Biochemist: The target is a gene transfer agent family protein from the Rhizobium/Agrobacterium group.

Target sequence: MTAQPFALIDADFADGTYKFGLTWPLATEWERSTDRSLYATLINIMRTGVAALNDTRELVRLGLIGGGMAPTDALRMVRTNVEERPAAENFGLVVKIVDAFFHGKGVPDADGDEPTDG

Starting binder sequence: SRRLYIFYVRGNKKEAKELIKLLEKFIKENEGEEAEIAKEKIEMLENILKFGKGIPDSKKIEFFFGPVPKEIYKKLKELIKKVKKQ

Every structure and outcome here is a computed prediction, not an experimental measurement.

Does arginine in place of the binder's Tyr8 improve predicted binding?

Structural biologist: No, it makes it far worse. Tyr8, in the first strand, lies against the target's Val95 and Lys96 and hydrogen-bonds to Asp99. With arginine, the complex cannot be placed reliably. Losing the ring and adding positive charge near Lys96 may both hurt.

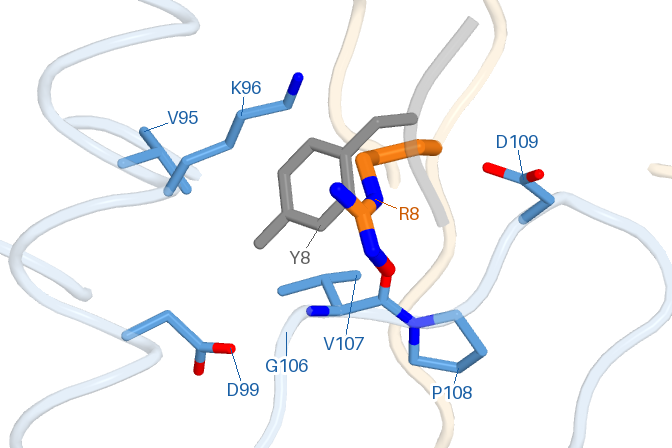
Arginine in place of Tyr8 near the target's Val95, Lys96 and Asp99, with the old side chain gray, the new one orange and target residues blue. Only one of the repeated predictions is pictured each time, with dashes for its possible hydrogen bonds; the discussion ignores those that don't recur across predictions.

Biochemist: Valine in place of the binder's Ile48: keep or toss?

Structural biologist: Toss; predicted binding worsens. Both side chains reach from the second helix to the target's Gly49, but the shorter valine may cover it less well. The binder's Tyr8 also loses its hydrogen bond to Asp99, despite new contacts elsewhere.

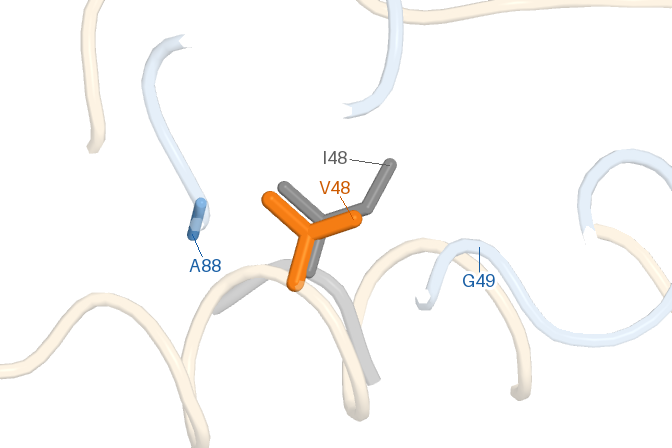
Valine in place of Ile48, with the target's Gly49 and Ala88.

Biochemist: Does valine in place of the binder's Tyr5 undermine the parent, our best design so far?

Structural biologist: Yes, predicted binding falls. This loop tyrosine has no consistent target contact, whereas valine touches the target's Pro115, so the contacts don't explain the loss.

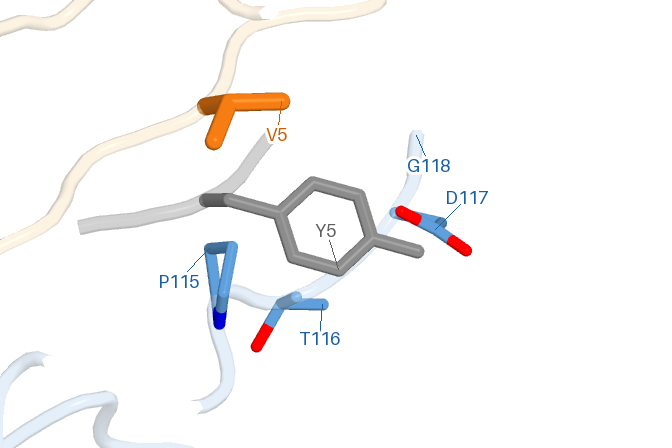
Valine in place of Tyr5, with the target's Pro115 through Gly118.

Biochemist: Does glutamine in place of the binder's Tyr8 strengthen or weaken the modelled complex?

Structural biologist: Weakens it. The residue leaves the target's Val95, Lys96 and Asp99 for its tail, meeting Val107 and hydrogen-bonding with Pro108, Asp109 and Ala110. Those bonds apparently cannot replace a ring lying against the helix.

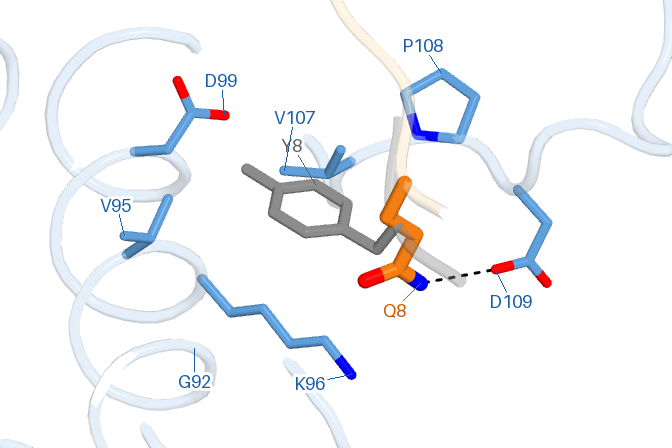
Glutamine in place of Tyr8, with the target's Val95, Lys96, Asp99 and Val107 through Asp109.

Biochemist: Does glutamate in place of the binder's Tyr8 improve predicted binding?

Structural biologist: No, it makes it worse. Glutamate forms a salt bridge with the target's Lys96 and touches Val107, but gives up Val95 and Asp99. Even a complementary charge seems a poor trade for the ring.

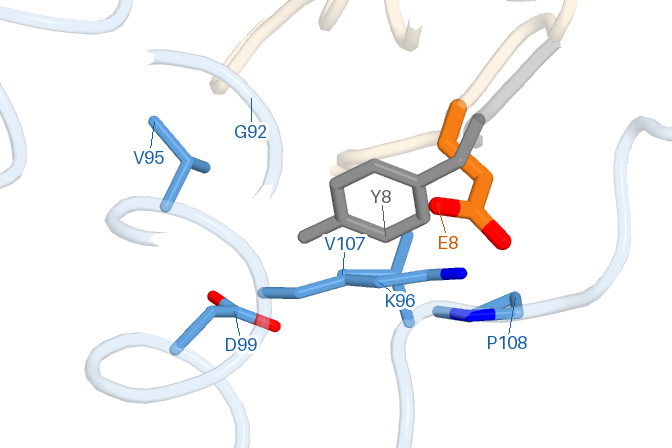
Glutamate in place of Tyr8, with the target's Val95, Lys96, Asp99 and Val107.

Biochemist: Glutamine in place of the binder's Glu40: keep or toss?

Structural biologist: Keep; predicted binding improves, and this mutant becomes the parent. Neither residue at this second-helix position makes a steady target contact. Removing a negative charge might suit an acidic target, but the contacts offer no explanation.

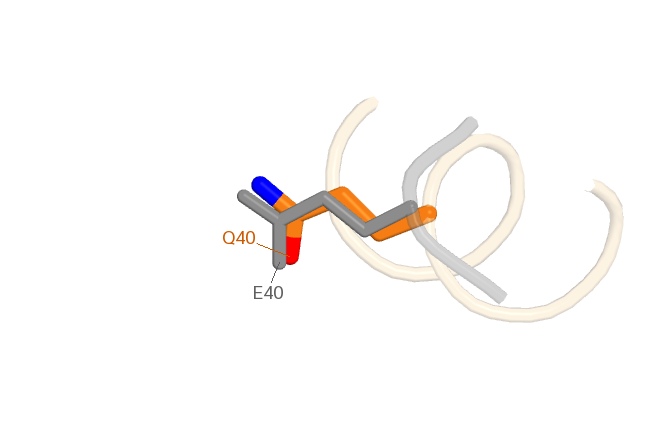
Glutamine in place of Glu40, with no target residue close enough to be drawn.

Biochemist: Does asparagine in place of the binder's Tyr5 undermine the new parent?

Structural biologist: Yes, it is expected to bind less well. In this parent, Tyr5 rests against the target's Pro115. Asparagine loses that contact, and the binder shifts position. A small polar group is probably a poor partner for proline's ring.

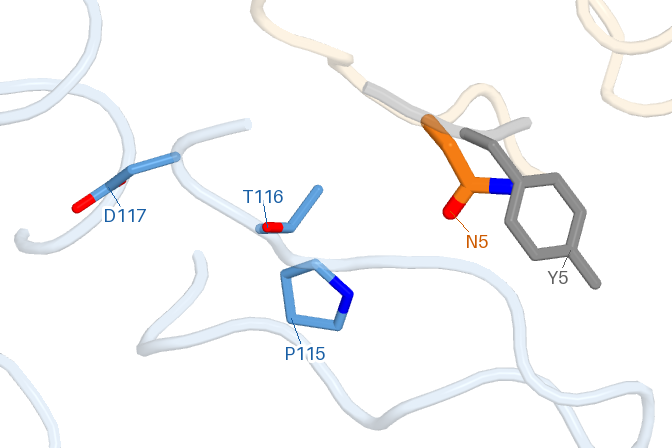
Asparagine in place of Tyr5, with the target's Pro115, Thr116 and Asp117.

Biochemist: Does proline in place of the binder's Lys77 strengthen or weaken the modelled complex?

Structural biologist: Weakens it greatly. Lys77, in the third helix, forms a salt bridge with the target's Asp113. Proline only grazes Asp111, and the binder moves. The swap removes the charge and probably distorts the helix too.

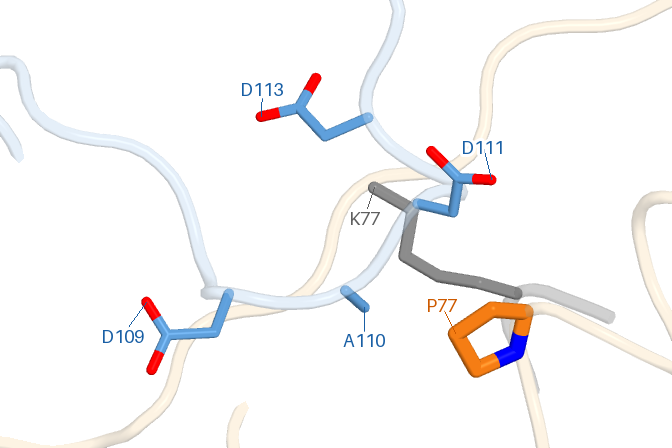
Proline in place of Lys77, with the target's Asp109, Asp111 and Asp113.

Biochemist: Does arginine in place of the binder's Tyr8 improve predicted binding now that Gln40 is present?

Structural biologist: No, it is again far worse. Tyrosine's contacts with the target's Val95, Lys96 and Asp99 give way to an uncertain binding arrangement, so Gln40 offers no rescue.

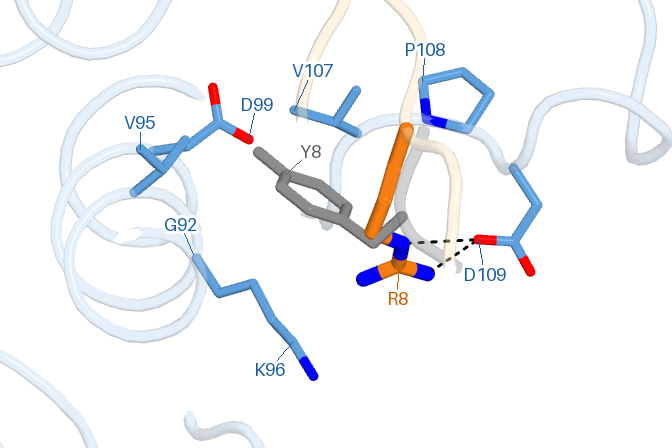
Arginine in place of Tyr8 in the Gln40 parent, with the target's Val95, Lys96 and Asp99.

Biochemist: Glutamate in place of the binder's Tyr5: keep or toss?

Structural biologist: Toss; predicted binding worsens sharply. Contact with the target's Pro115 disappears. Valine, asparagine and glutamate all lack the ring, which may matter here, and glutamate may also be repelled by the acidic tail.

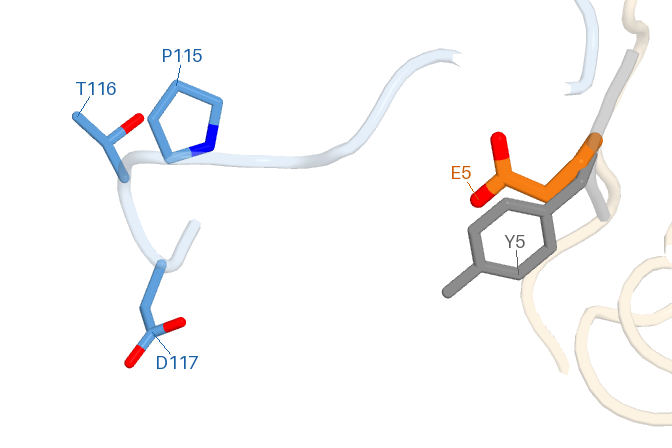
Glutamate in place of Tyr5, with the target's Pro115, Thr116 and Asp117.

Biochemist: Does phenylalanine in place of the binder's Tyr8 undermine the parent?

Structural biologist: No, it builds on it, with better predicted binding, and is carried forward. The hydrogen bond to the target's Asp99 goes, but the ring sits against Val95, Lys96 and Asp99. The site seems to value the aromatic surface, with the hydroxyl dispensable.

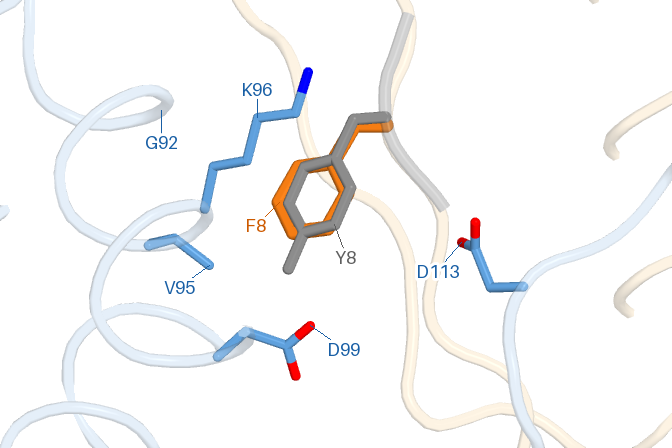
Phenylalanine in place of Tyr8, with the target's Val95, Lys96 and Asp99.

Biochemist: Does methionine in place of the binder's Arg10 strengthen or weaken the modelled complex?

Structural biologist: Neither, so the parent keeps Arg10. This first-strand arginine forms a salt bridge with the target's Asp12, which methionine merely brushes. The bridge apparently adds little, as is common when charges are exposed to water.

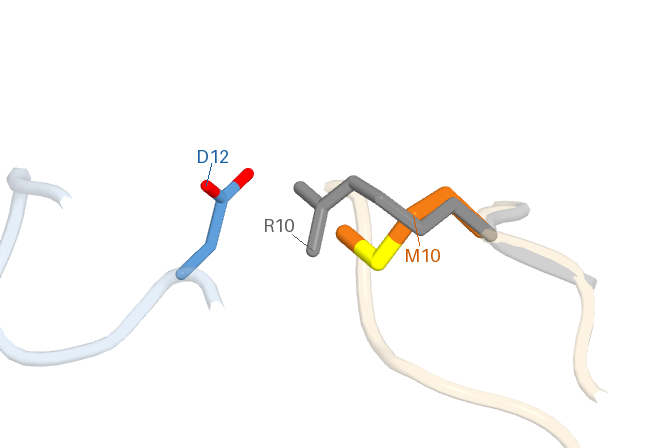
Methionine in place of Arg10, with the target's Asp12.

Biochemist: Does serine in place of the binder's Pro67 improve predicted binding?

Structural biologist: No, it makes it much worse. This loop proline nestles against the target's Met46, while serine hardly reaches it. The swap probably costs both a nonpolar contact and loop rigidity.

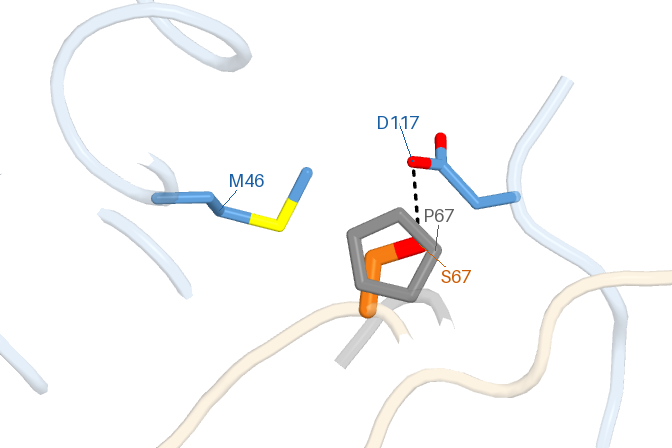
Serine in place of Pro67, with the target's Met46 and Asp117.

Biochemist: Tyrosine in place of the binder's Glu62: keep or toss?

Structural biologist: Keep; predicted binding improves, giving a new parent. Glu62, in the second strand, touches the target's Gly92 and forms a salt bridge with Lys96. Tyrosine still touches both, adds Ala11, Asp12 and Leu93, and hydrogen-bonds to Asp12's backbone. That broader fit seems to outweigh the lost bridge. The binder's Tyr73 also gains a hydrogen bond to Asp109, and its Lys77 a salt bridge to Asp111.

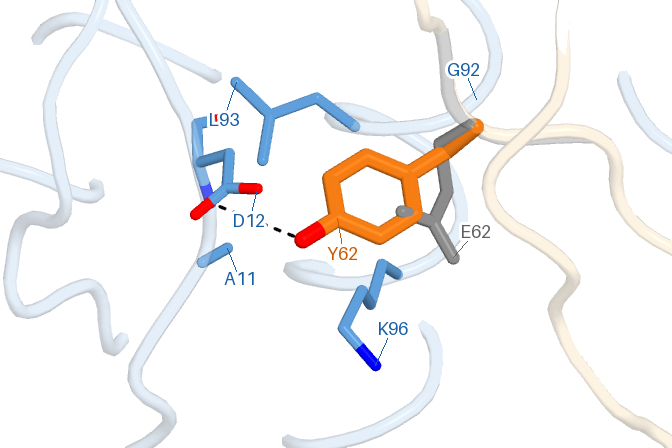
Tyrosine in place of Glu62, with the target's Ala11, Asp12, Gly92, Leu93 and Lys96.

Biochemist: Does asparagine in place of the binder's Ile48 undermine the parent?

Structural biologist: Yes, predicted binding drops steeply. Contact with the target's Gly49 nearly vanishes, and the binder's Leu4 and Ile6 lose backbone hydrogen bonds to Gly118 and Thr116. Together with the valine mutant, this suggests the position needs both length and nonpolar character.

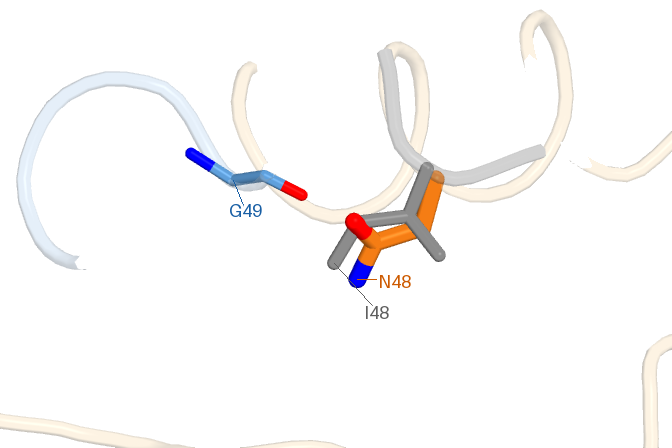
Asparagine in place of Ile48, with the target's Gly49.

Biochemist: Does aspartate in place of the binder's Asn47 strengthen or weaken the modelled complex?

Structural biologist: Weakens it. Asn47, in the second helix, hydrogen-bonds to the backbone of the target's Thr48. Aspartate makes no lasting contact, plausibly because it cannot donate that bond. Contacts with the target's tail also slip.

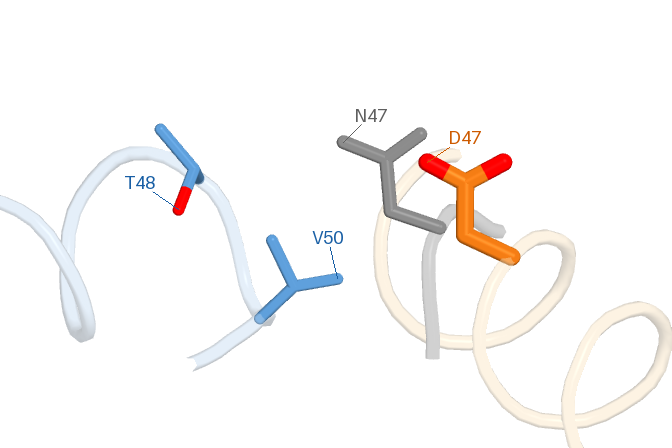
Aspartate in place of Asn47, with the target's Thr48 and Val50.

Biochemist: Does proline in place of the binder's Tyr62 improve predicted binding?

Structural biologist: No, it makes it far worse. Tyrosine spans from the target's Ala11 and Asp12 to the helix bearing Lys96, but with proline no dependable arrangement emerges. Proline lacks that reach and, having no backbone NH, probably disrupts the strand.

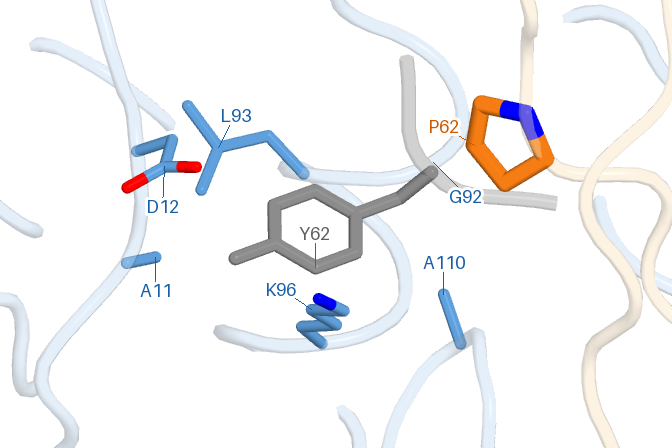
Proline in place of Tyr62, with the target's Ala11, Asp12, Gly92, Leu93 and Lys96.

Biochemist: Isoleucine in place of the binder's Phe7: keep or toss?

Structural biologist: Toss; predicted binding worsens greatly. Phe7, in the first strand, lies against the target's Pro115. Isoleucine loses that contact, the binder shifts, and its bonds to Thr116, Asp117 and Gly118 go. A flat ring against proline may help hold the tail in place.

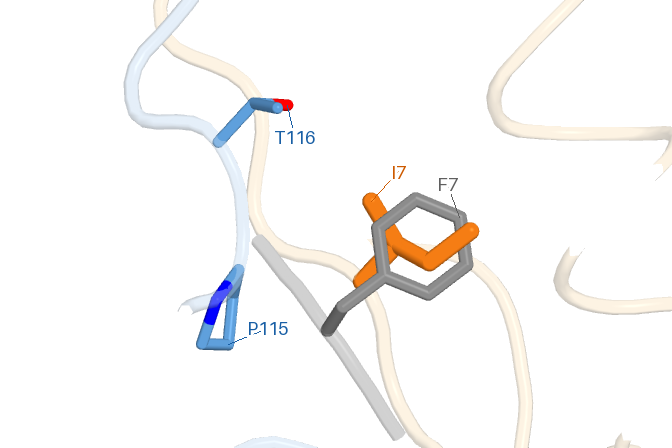
Isoleucine in place of Phe7, with the target's Pro115 and Thr116.

Biochemist: Does valine in place of the binder's Phe8 undermine the parent?

Structural biologist: Yes, predicted binding falls a long way. Valine retains the target's Lys96 but loses Val95 and Asp99, and contacts with Gly118 disappear too. Being nonpolar seems insufficient here, since only aromatic residues have fared well.

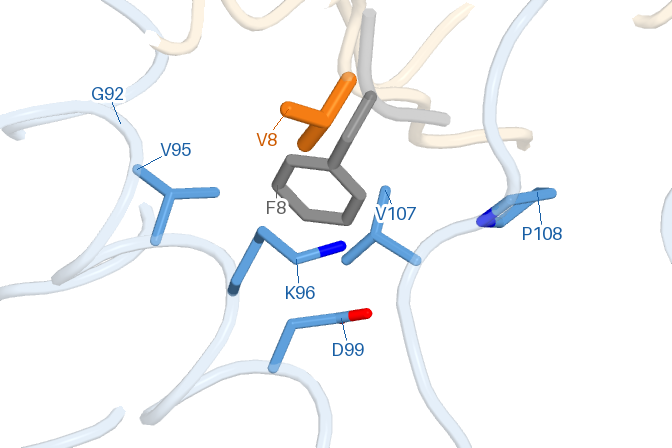
Valine in place of Phe8, with the target's Val95, Lys96 and Asp99.

Biochemist: Which design comes out best overall?

Structural biologist: The one carrying Phe8, Gln40 and Tyr62. It is predicted to bind far better than the starting design, and its interface is modelled with confidence.

Final binder sequence: SRRLYIFFVRGNKKEAKELIKLLEKFIKENEGEEAEIAKQKIEMLENILKFGKGIPDSKKIYFFFGPVPKEIYKKLKELIKKVKKQ

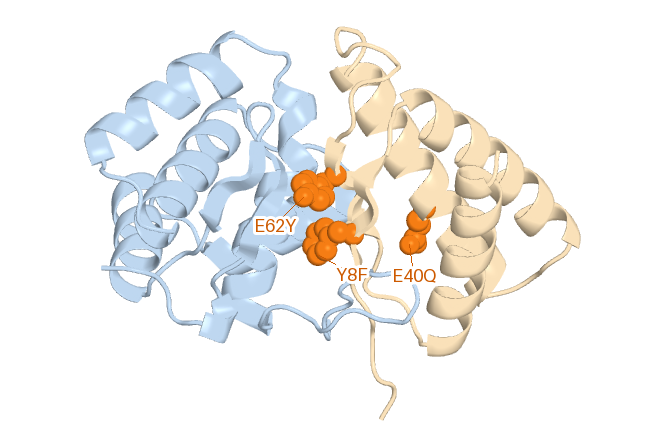
The whole final complex, with the target pale blue, the binder pale orange and the side chains that differ from the start as orange spheres.

Biochemist: What does this target want from a binder?

Structural biologist: The predictions favor aromatic rings against the target helix running through Gly92, Val95 and Lys96: phenylalanine at binder position 8, and tyrosine at 62, which also reaches Asp12's backbone. Around the target's Met46, Thr48 and Gly49, they favor the binder's nonpolar Ile48 and Pro67 and a hydrogen-bond donor at 47. The binder's Phe51, Ile55 and Phe64 add nonpolar contacts, though no swap tests them.

For the target's acidic tail, they favor Phe7 against Pro115, backbone pairing through Leu4 and Ile6, and Lys77 facing the aspartates. Tyrosine is preferred at binder position 5 and glutamine at 40, for less clear reasons, while Arg10's salt bridge looks optional.

They argue against trading the rings at 5, 7 and 8 for smaller or charged side chains, shortening Ile48, placing acids at 5 or 47, and putting proline into the strand at 62 or the helix at 77.